# Editing a minibinder against a bacterial Spx/MgsR family regulator

The target was a bacterial transcriptional regulator of the Spx/MgsR family.

Target sequence: MKVYGIKNCDTVKKALKFLEENKIDYTFVDYKKTPPTKSDIARWKKEFGELPVNKRGPTFRKIKDAFEAASAAEKVQLLIDNTSAIKRPLVEVDGKAILLGFDASEWSAKL

Starting binder sequence: GDEELRRIFSALRRKVKTEQARHAAERLLNRAKSDPEIAREILEAARRAESLEKAGREAVEIFRRHGKPPPYAVRVVLKALRQ

Co-folded model of the target and the binder:
């Protein structure tokens, strides 16, 4: 299991605590240290039906006008260049994204 | 009942070698205790099993075939049984 996110995010901290309390082994991938590739974002878009954008955070507010005017390919690059605008946590199992955002009820049901 | 389910899953926990797999098996036990339909199937299969160990393996397969939550715990236990 891979968990993508930002280590200093409160929601990510809650999610990692959930995994540890349930003895679920994981590898954490920090978006700020290892930005996702174009291939990662394309895979996630396909699996969730949309780009995994954190539209309610300050980083997205800074890039909102550029993002809304951007082509599909430019939107992907904007997320890679502004990783705090990527929605988190994101969970992959064997290369398949299965969870986006932390919800204790959903995570209890799936894990 | 619940004591027989515990015996079946205890045999399963003894077979798996990782803390993650043992904890996943406990989550499956707790789910079986709260789901009468899956509990009945597990207990019915256990009557036909050659051992508690085989009954434990069949219990995990019953979870997998029905797609019962939690599916990741099922995956973890099945992977551990293939060692």
């Amino acid at each position: 299991m891979k968990v993508y996110g930002i280590k200093n995010c409160d929601t990510v901290k809650k999610a990692l605590k959930f995994l540890e309390e349930n003895k679920i082994d994981y590898t954490f991938v920090d978006y700020k240290k290892t930005p996702p590739t174009k291939s990662d974002i394309a895979r996630w878009k396909k699996e969730f039906g949309e780009l995994p954008v954190n539209k309610r955070g300050p980083t997205f507010r800074k890039i909102k006008d550029a993002f809304e005017a951007a082509s599909a390919a430019e939107k992907v690059q904007l997320l890679i260049d502004n990783t705090s605008a990527i929605k988190r946590p994101l969970v992959e199992v064997d290369g398949k994204a299965i969870l986006l955002g932390f919800d204790a009820s959903e995570w209890s049901a799936k894990l | 009942g619940d004591e027989e389910l515990r015996r079946i899953f205890s045999a399963l926990r003894r077979k798996v070698k990782t803390e993650q797999a043992r904890h996943a098996a406990e989550r499956l036990l707790n789910r079986a205790k709260s789901d009468p339909e899956i509990a009945r199937e597990i207990l019915e299969a256990a009557r036909r099993a050659e051992s508690l160990e085989k009954a434990g393996r069949e219990a995990v397969e019953i979870f997998r075939r029905h797609g019962k939550p939690p599916p990741y715990a099922v995956r973890v236990v099945l992977k551990a049984l293939r060692q």

All structures and binding changes described here were predicted by computation, and none was measured.

## 1. Arg27Val+Arg75Gln

The Arg27Val+Arg75Gln mutant underperformed the starting design in silico and was not kept. Binder Arg27, on helix 2, had hydrogen-bonded to the backbone of target Asn22 and Leu111. Binder Arg75, on helix 5, had rested against target Val93 and formed a salt bridge with target Asp94. The mutant could not be placed reliably on the target. Valine has no side-chain hydrogen-bond donor and glutamine has no charge, so either edit could have been responsible.

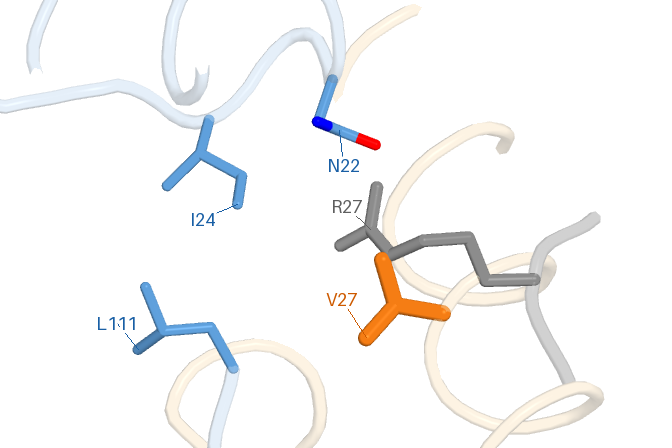
Arg27Val near target Asn22, Ile24 and Leu111, with the old side chain in gray, the new one in orange and target residues in blue. These views use one predicted model apiece and draw its polar contacts as dashes; the description keeps to bonds found in a majority of the models.

## 2. Asp2Glu+Arg75Lys

The predicted effect of Asp2Glu+Arg75Lys was strongly positive, and this mutant became the best design so far. Binder position 2, on helix 1, had no stable target contact before or after. Lys75 kept the salt bridge to target Asp94 but not the packing against Val93.

Elsewhere, binder Arg27 gained packing against target Leu111, and binder Ala73 formed a backbone-to-backbone hydrogen bond with that same residue. Binder Gln20 lost its bond to the backbone of target Asp25, while binder Pro70 and Pro71 stopped packing against target Leu111 and Lys110, respectively. A better fit around the end of the target chain may explain the gain, although neither edit could be credited alone.

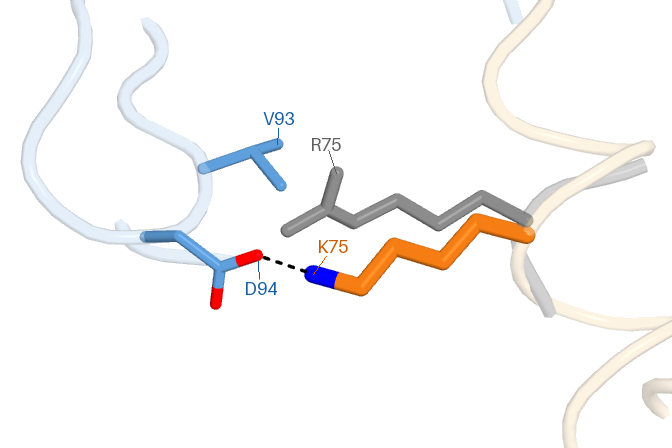
Arg75Lys beside target Val93 and Asp94.

## 3. His23Glu+Lys75His

With His23Glu+Lys75His, the modelled interface deteriorated sharply relative to the best design so far. Binder His23 had lain against target Asn22 and Lys23, whereas glutamate reached only the lysine. His75, shorter than lysine and usually uncharged, lost the salt bridge to target Asp94 and made no lasting contact in its place. Both losses plausibly contributed.

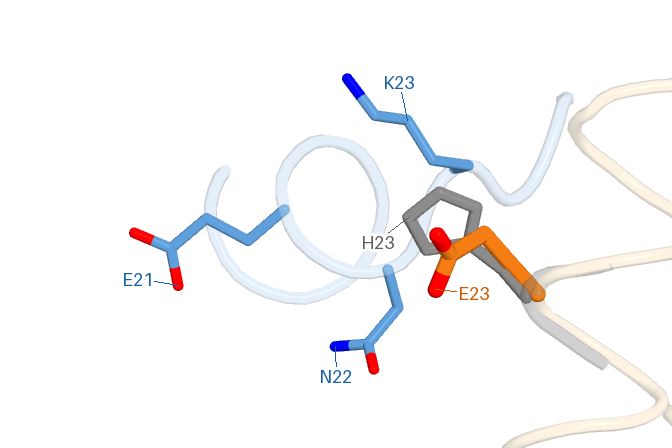
His23Glu with target Glu21, Asn22 and Lys23.

## 4. His23Tyr+Arg27Ile

His23Tyr+Arg27Ile underperformed by a wide margin in silico and gave no dependable binding geometry. Isoleucine cannot reproduce the hydrogen bonds from the Arg27 side chain to the backbone of target Asn22 and Leu111. Tyrosine may also have been too large for the spot histidine had occupied against target Asn22 and Lys23.

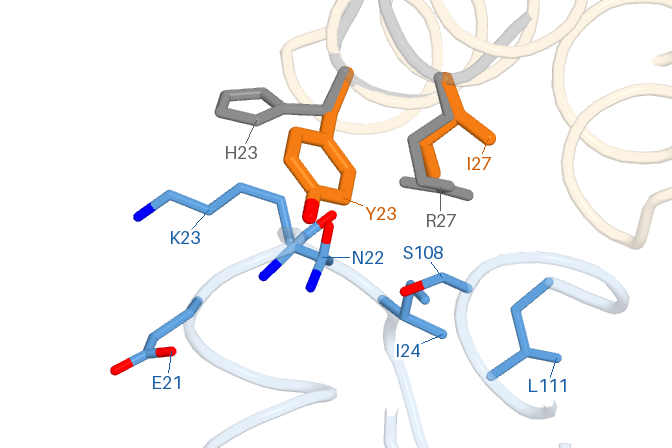
His23Tyr+Arg27Ile superimposed on the earlier design's pose, near target Asn22, Lys23, Ile24 and Leu111.

## 5. Arg31Lys+Lys75Arg

Arg31Lys+Lys75Arg outperformed the best design so far in silico, and both edits were carried forward. On binder helix 2, Arg31 had packed against target Ala109 and bonded to its backbone. Lys31 gave up the packing but hydrogen-bonded to the backbone of both Ser108 and Ala109. These target residues lie near the end of a helix, where exposed carbonyl groups generally suit a positively charged donor.

The restored Arg75 recovered its contact with target Val93 while maintaining the salt bridge to Asp94, and binder Gln20 regained its bond to the backbone of target Asp25. The share due to each edit remained unresolved.

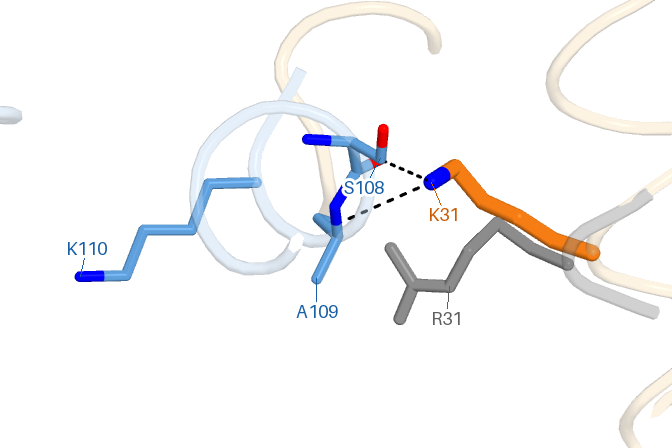
Arg31Lys alongside target Ser108, Ala109 and Lys110.

## 6. Gln20Asn+Arg27Leu

Gln20Asn+Arg27Leu had a strongly negative predicted effect, and no well-defined complex emerged. Binder Gln20, on helix 2, had packed against target Lys23 and Asp25 and bonded to both the backbone and side chain of the latter. Asparagine, one carbon shorter, may have lacked the reach. Leucine at binder position 27 offered hydrophobic surface but no side-chain donor for the target backbone.

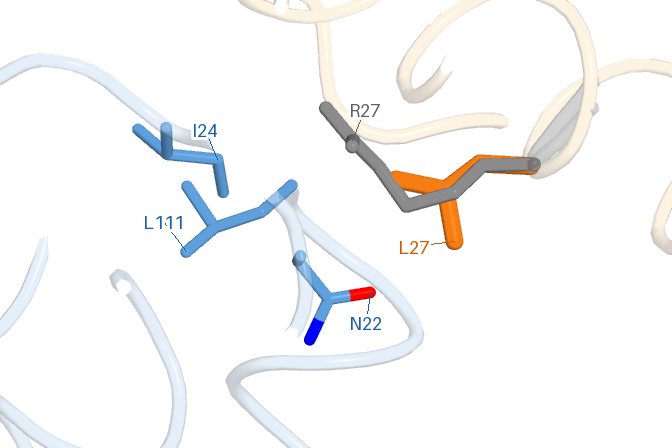
Arg27Leu overlaid on the earlier design's pose, with target Asn22, Ile24 and Leu111.

## 7. Tyr72Trp+Ala73Trp

The modelled interface deteriorated greatly with Tyr72Trp+Ala73Trp, leaving the binder's placement uncertain. On binder helix 5, Tyr72 had nestled against the hydrophobic target residues Met1, Val93 and Leu111. The backbones of Tyr72 and Ala73 had bonded to those of target Lys110 and Leu111, respectively. Such bonds require a close approach, which two bulky indole rings may have prevented.

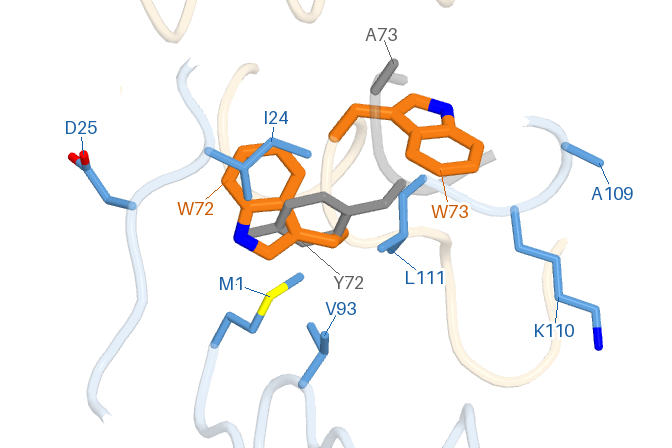
Tyr72Trp+Ala73Trp among target residues including Met1, Val93, Lys110 and Leu111.

## 8. Arg27Lys+Arg75Met

In silico, Arg27Lys+Arg75Met greatly underperformed the best design so far. Lys27 still bonded to the backbone of target Leu111, but engaged the side chain of Asn22 instead of its backbone and lost arginine's packing against Asn22 and Ile24. Met75 preserved the contact with target Val93 but could not form a salt bridge with Asp94.

Binder Lys31 and Ala73 also lost their hydrogen bonds to the target. A bond from binder His23 to the backbone of target Asn22 and renewed packing by binder Pro70 and Pro71 apparently did not compensate.

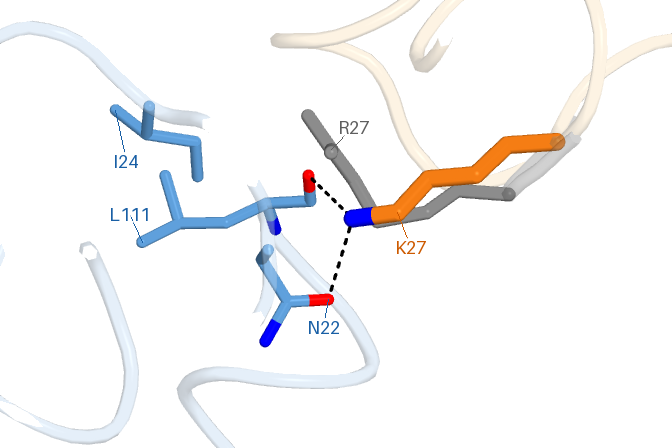
Arg27Lys next to target Asn22, Ile24 and Leu111.

## 9. Glu19Lys+Gln20Arg

For Glu19Lys+Gln20Arg, the predicted effect was large and negative. Binder Glu19, on helix 2, had leaned against target Lys23, and lysine lost this contact, perhaps through charge repulsion. Arg20 only grazed target Asp25 despite its complementary charge, forfeiting glutamine's hydrogen bonds. Binder His23 also stopped packing against target Asn22, and binder Lys31 lost its bond to target Ala109.

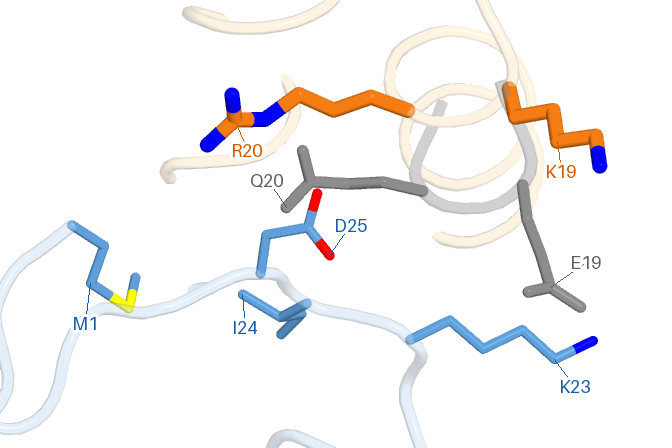
Glu19Lys+Gln20Arg with target Met1, Lys23, Ile24 and Asp25.

## 10. Gln20Glu+Arg27Gln

Gln20Glu+Arg27Gln caused a severe deterioration of the modelled interface, with no trustworthy bound arrangement. In the previous geometry, Glu20 would have brought a negative charge up to target Asp25 while removing an amide donor. Gln27 could still donate hydrogen bonds, but may have been too short to link target Asn22 and Leu111.

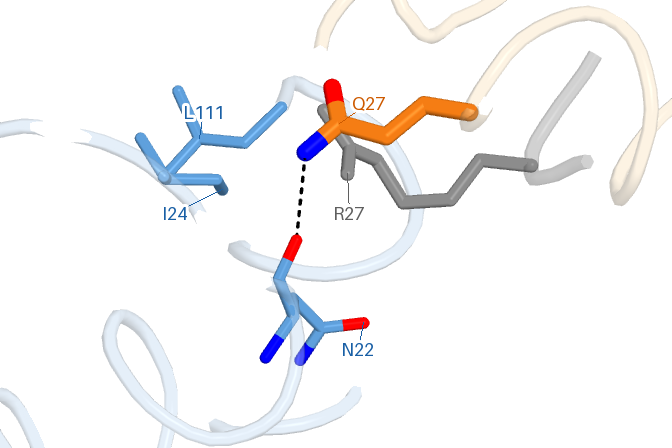
Arg27Gln near target Asn22, Ile24 and Leu111.

## 11. Glu19Gln+Pro71Glu

The Glu19Gln+Pro71Glu mutant underperformed heavily in silico and could not be positioned with confidence. Binder Glu19 had packed against target Lys23, while Pro71, in a binder loop, had merely brushed target Ala109, Lys110 and Leu111. These modest contacts did not explain so large a loss. Proline's rigidity may have helped to position the neighbouring Tyr72.

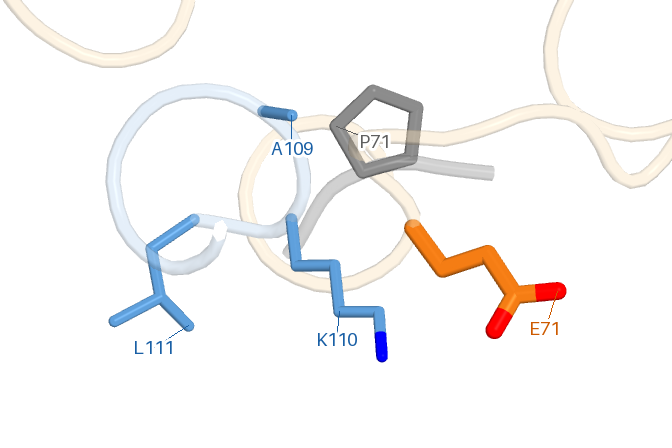
Pro71Glu beside target Ala109, Lys110 and Leu111.

## 12. Glu19Asp+Lys79Glu

With Glu19Asp+Lys79Glu, the modelled interface improved, and the mutant became the best design so far. The shorter Asp19 made only marginal contact with target Lys23, and binder position 79, on helix 5, had no persistent target contact as either residue. The contacts therefore did not account for the gain, which may have reflected the binder's altered charge or conformation.

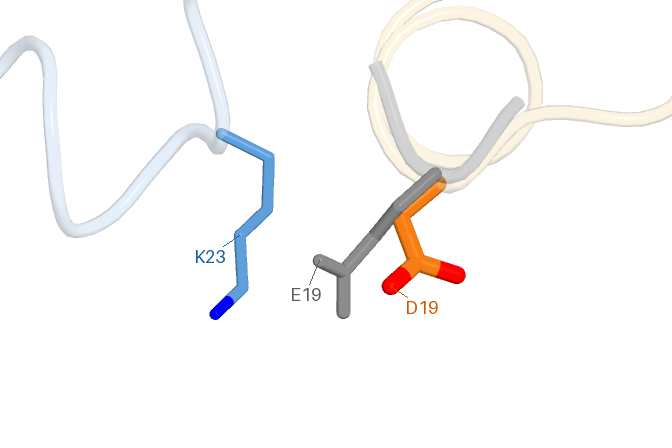
Glu19Asp with target Lys23.

## 13. Arg27Glu+Ala73Val

The predicted effect of Arg27Glu+Ala73Val was strongly negative, and the binding mode was unresolved. Glutamate replaced arginine's donors with acceptors, a poor match for the backbone oxygens of target Asn22 and Leu111. The branched Val73 may also have hindered the backbone bond that alanine had made with target Leu111.

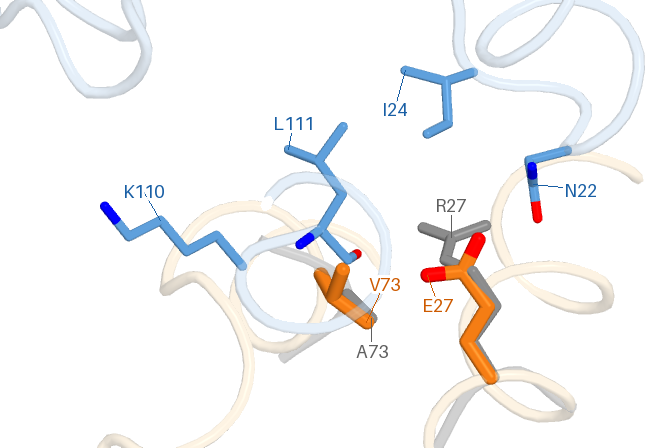
Arg27Glu+Ala73Val superimposed on the earlier design's pose, with target Asn22, Ile24, Lys110 and Leu111.

## 14. His23Trp+Pro71Phe

His23Trp+Pro71Phe greatly underperformed the best design so far in silico, yielding no reliable complex. Tryptophan may have been too bulky to sit against target Asn22 and Lys23 as histidine had. Phenylalanine both enlarged binder position 71 and removed proline's backbone constraint, where the loop had skimmed target Ala109 to Leu111.

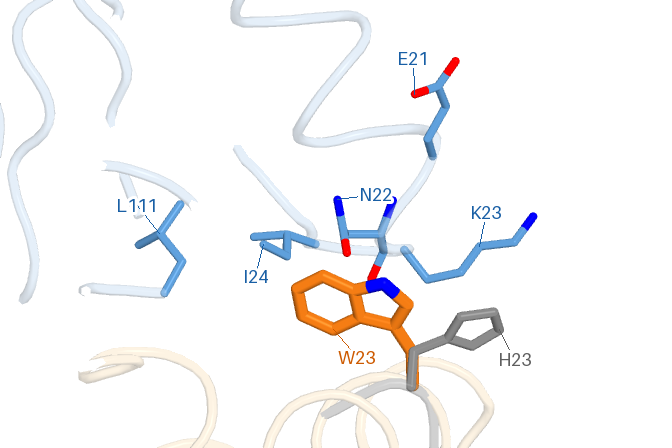
His23Trp overlaid on the earlier design's pose, near target Glu21, Asn22, Lys23, Ile24 and Leu111.

## 15. Arg27Asn+Pro70Tyr

Under Arg27Asn+Pro70Tyr, the modelled interface deteriorated steeply. Asn27 retained a hydrogen bond to the backbone of target Leu111, but lost the bond to Asn22 and the packing against Ile24 and Leu111, consistent with its shorter reach. In the binder loop, Pro70 had lacked a stable target contact, and tyrosine added only a glancing one with target Lys110. Binder Lys31 also lost its bond to target Ala109.

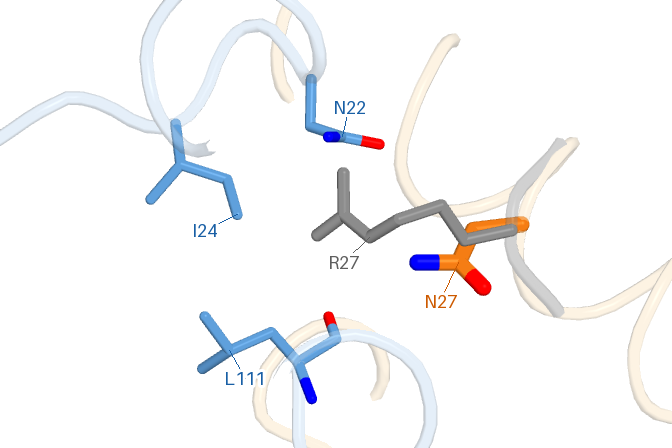
Arg27Asn alongside target Asn22, Ile24 and Leu111.

## 16. Tyr72Arg+Arg75Lys

Tyr72Arg+Arg75Lys had a large negative predicted effect and left the binder without a clear placement. Binder Tyr72 had covered target Met1, Ile24, Val93 and Leu111, a hydrophobic patch ill suited to a charged side chain. Because Lys75 had been tolerated in mutant 2, Tyr72Arg was the likelier cause, although it was not tested alone.

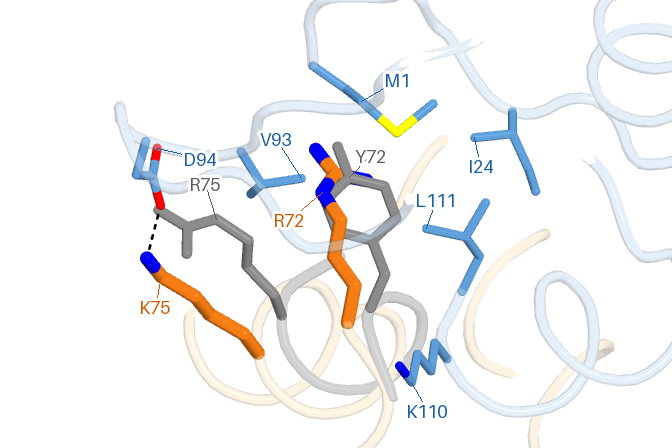
Tyr72Arg+Arg75Lys with target Met1, Ile24, Val93, Asp94, Lys110 and Leu111.

## The final design and the target's preferences

Mutant 12 was the best overall, far outperforming the starting design in silico with a confidently predicted interface. It carried Asp2Glu+Glu19Asp+Arg31Lys+Lys79Glu, position 75 having returned to arginine.

Final binder sequence: GEEELRRIFSALRRKVKTDQARHAAERLLNKAKSDPEIAREILEAARRAESLEKAGREAVEIFRRHGKPPPYAVRVVLEALRQ

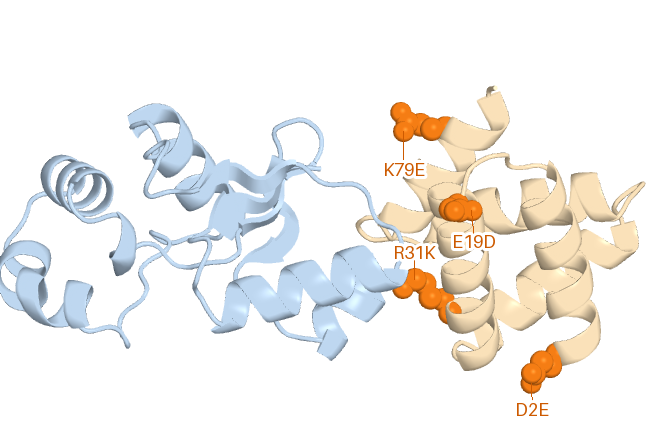
The final complex, with the target in pale blue, the binder in pale orange and side chains that differ from the start as orange spheres.

The predictions favored a binder that combined hydrogen bonds to the target backbone with cover for a small hydrophobic patch. Since edits always came in pairs, preferences at single positions remained inferences.

On binder helix 2, they favored the long, positively charged Arg27 linking target Asn22 and Leu111, and every mutant that replaced it underperformed. It was supported by a neutral amide, Gln20, at target Asp25, a compact ring, His23, against target Asn22 and Lys23, and a charged donor, Lys31, at target Ser108 and Ala109.

On binder helix 5, they favored the aromatic Tyr72 over target Met1, Ile24, Val93 and Leu111, and the small Ala73 where the backbones met. Position 75 suited a positive charge opposite target Asp94, with arginine also reaching Val93.

The predictions argued against shortening binder Arg27, placing a charge at binder positions 20 or 72, adding bulk at 23, 72 or 73, removing the charge at 75, or replacing the loop's Pro71.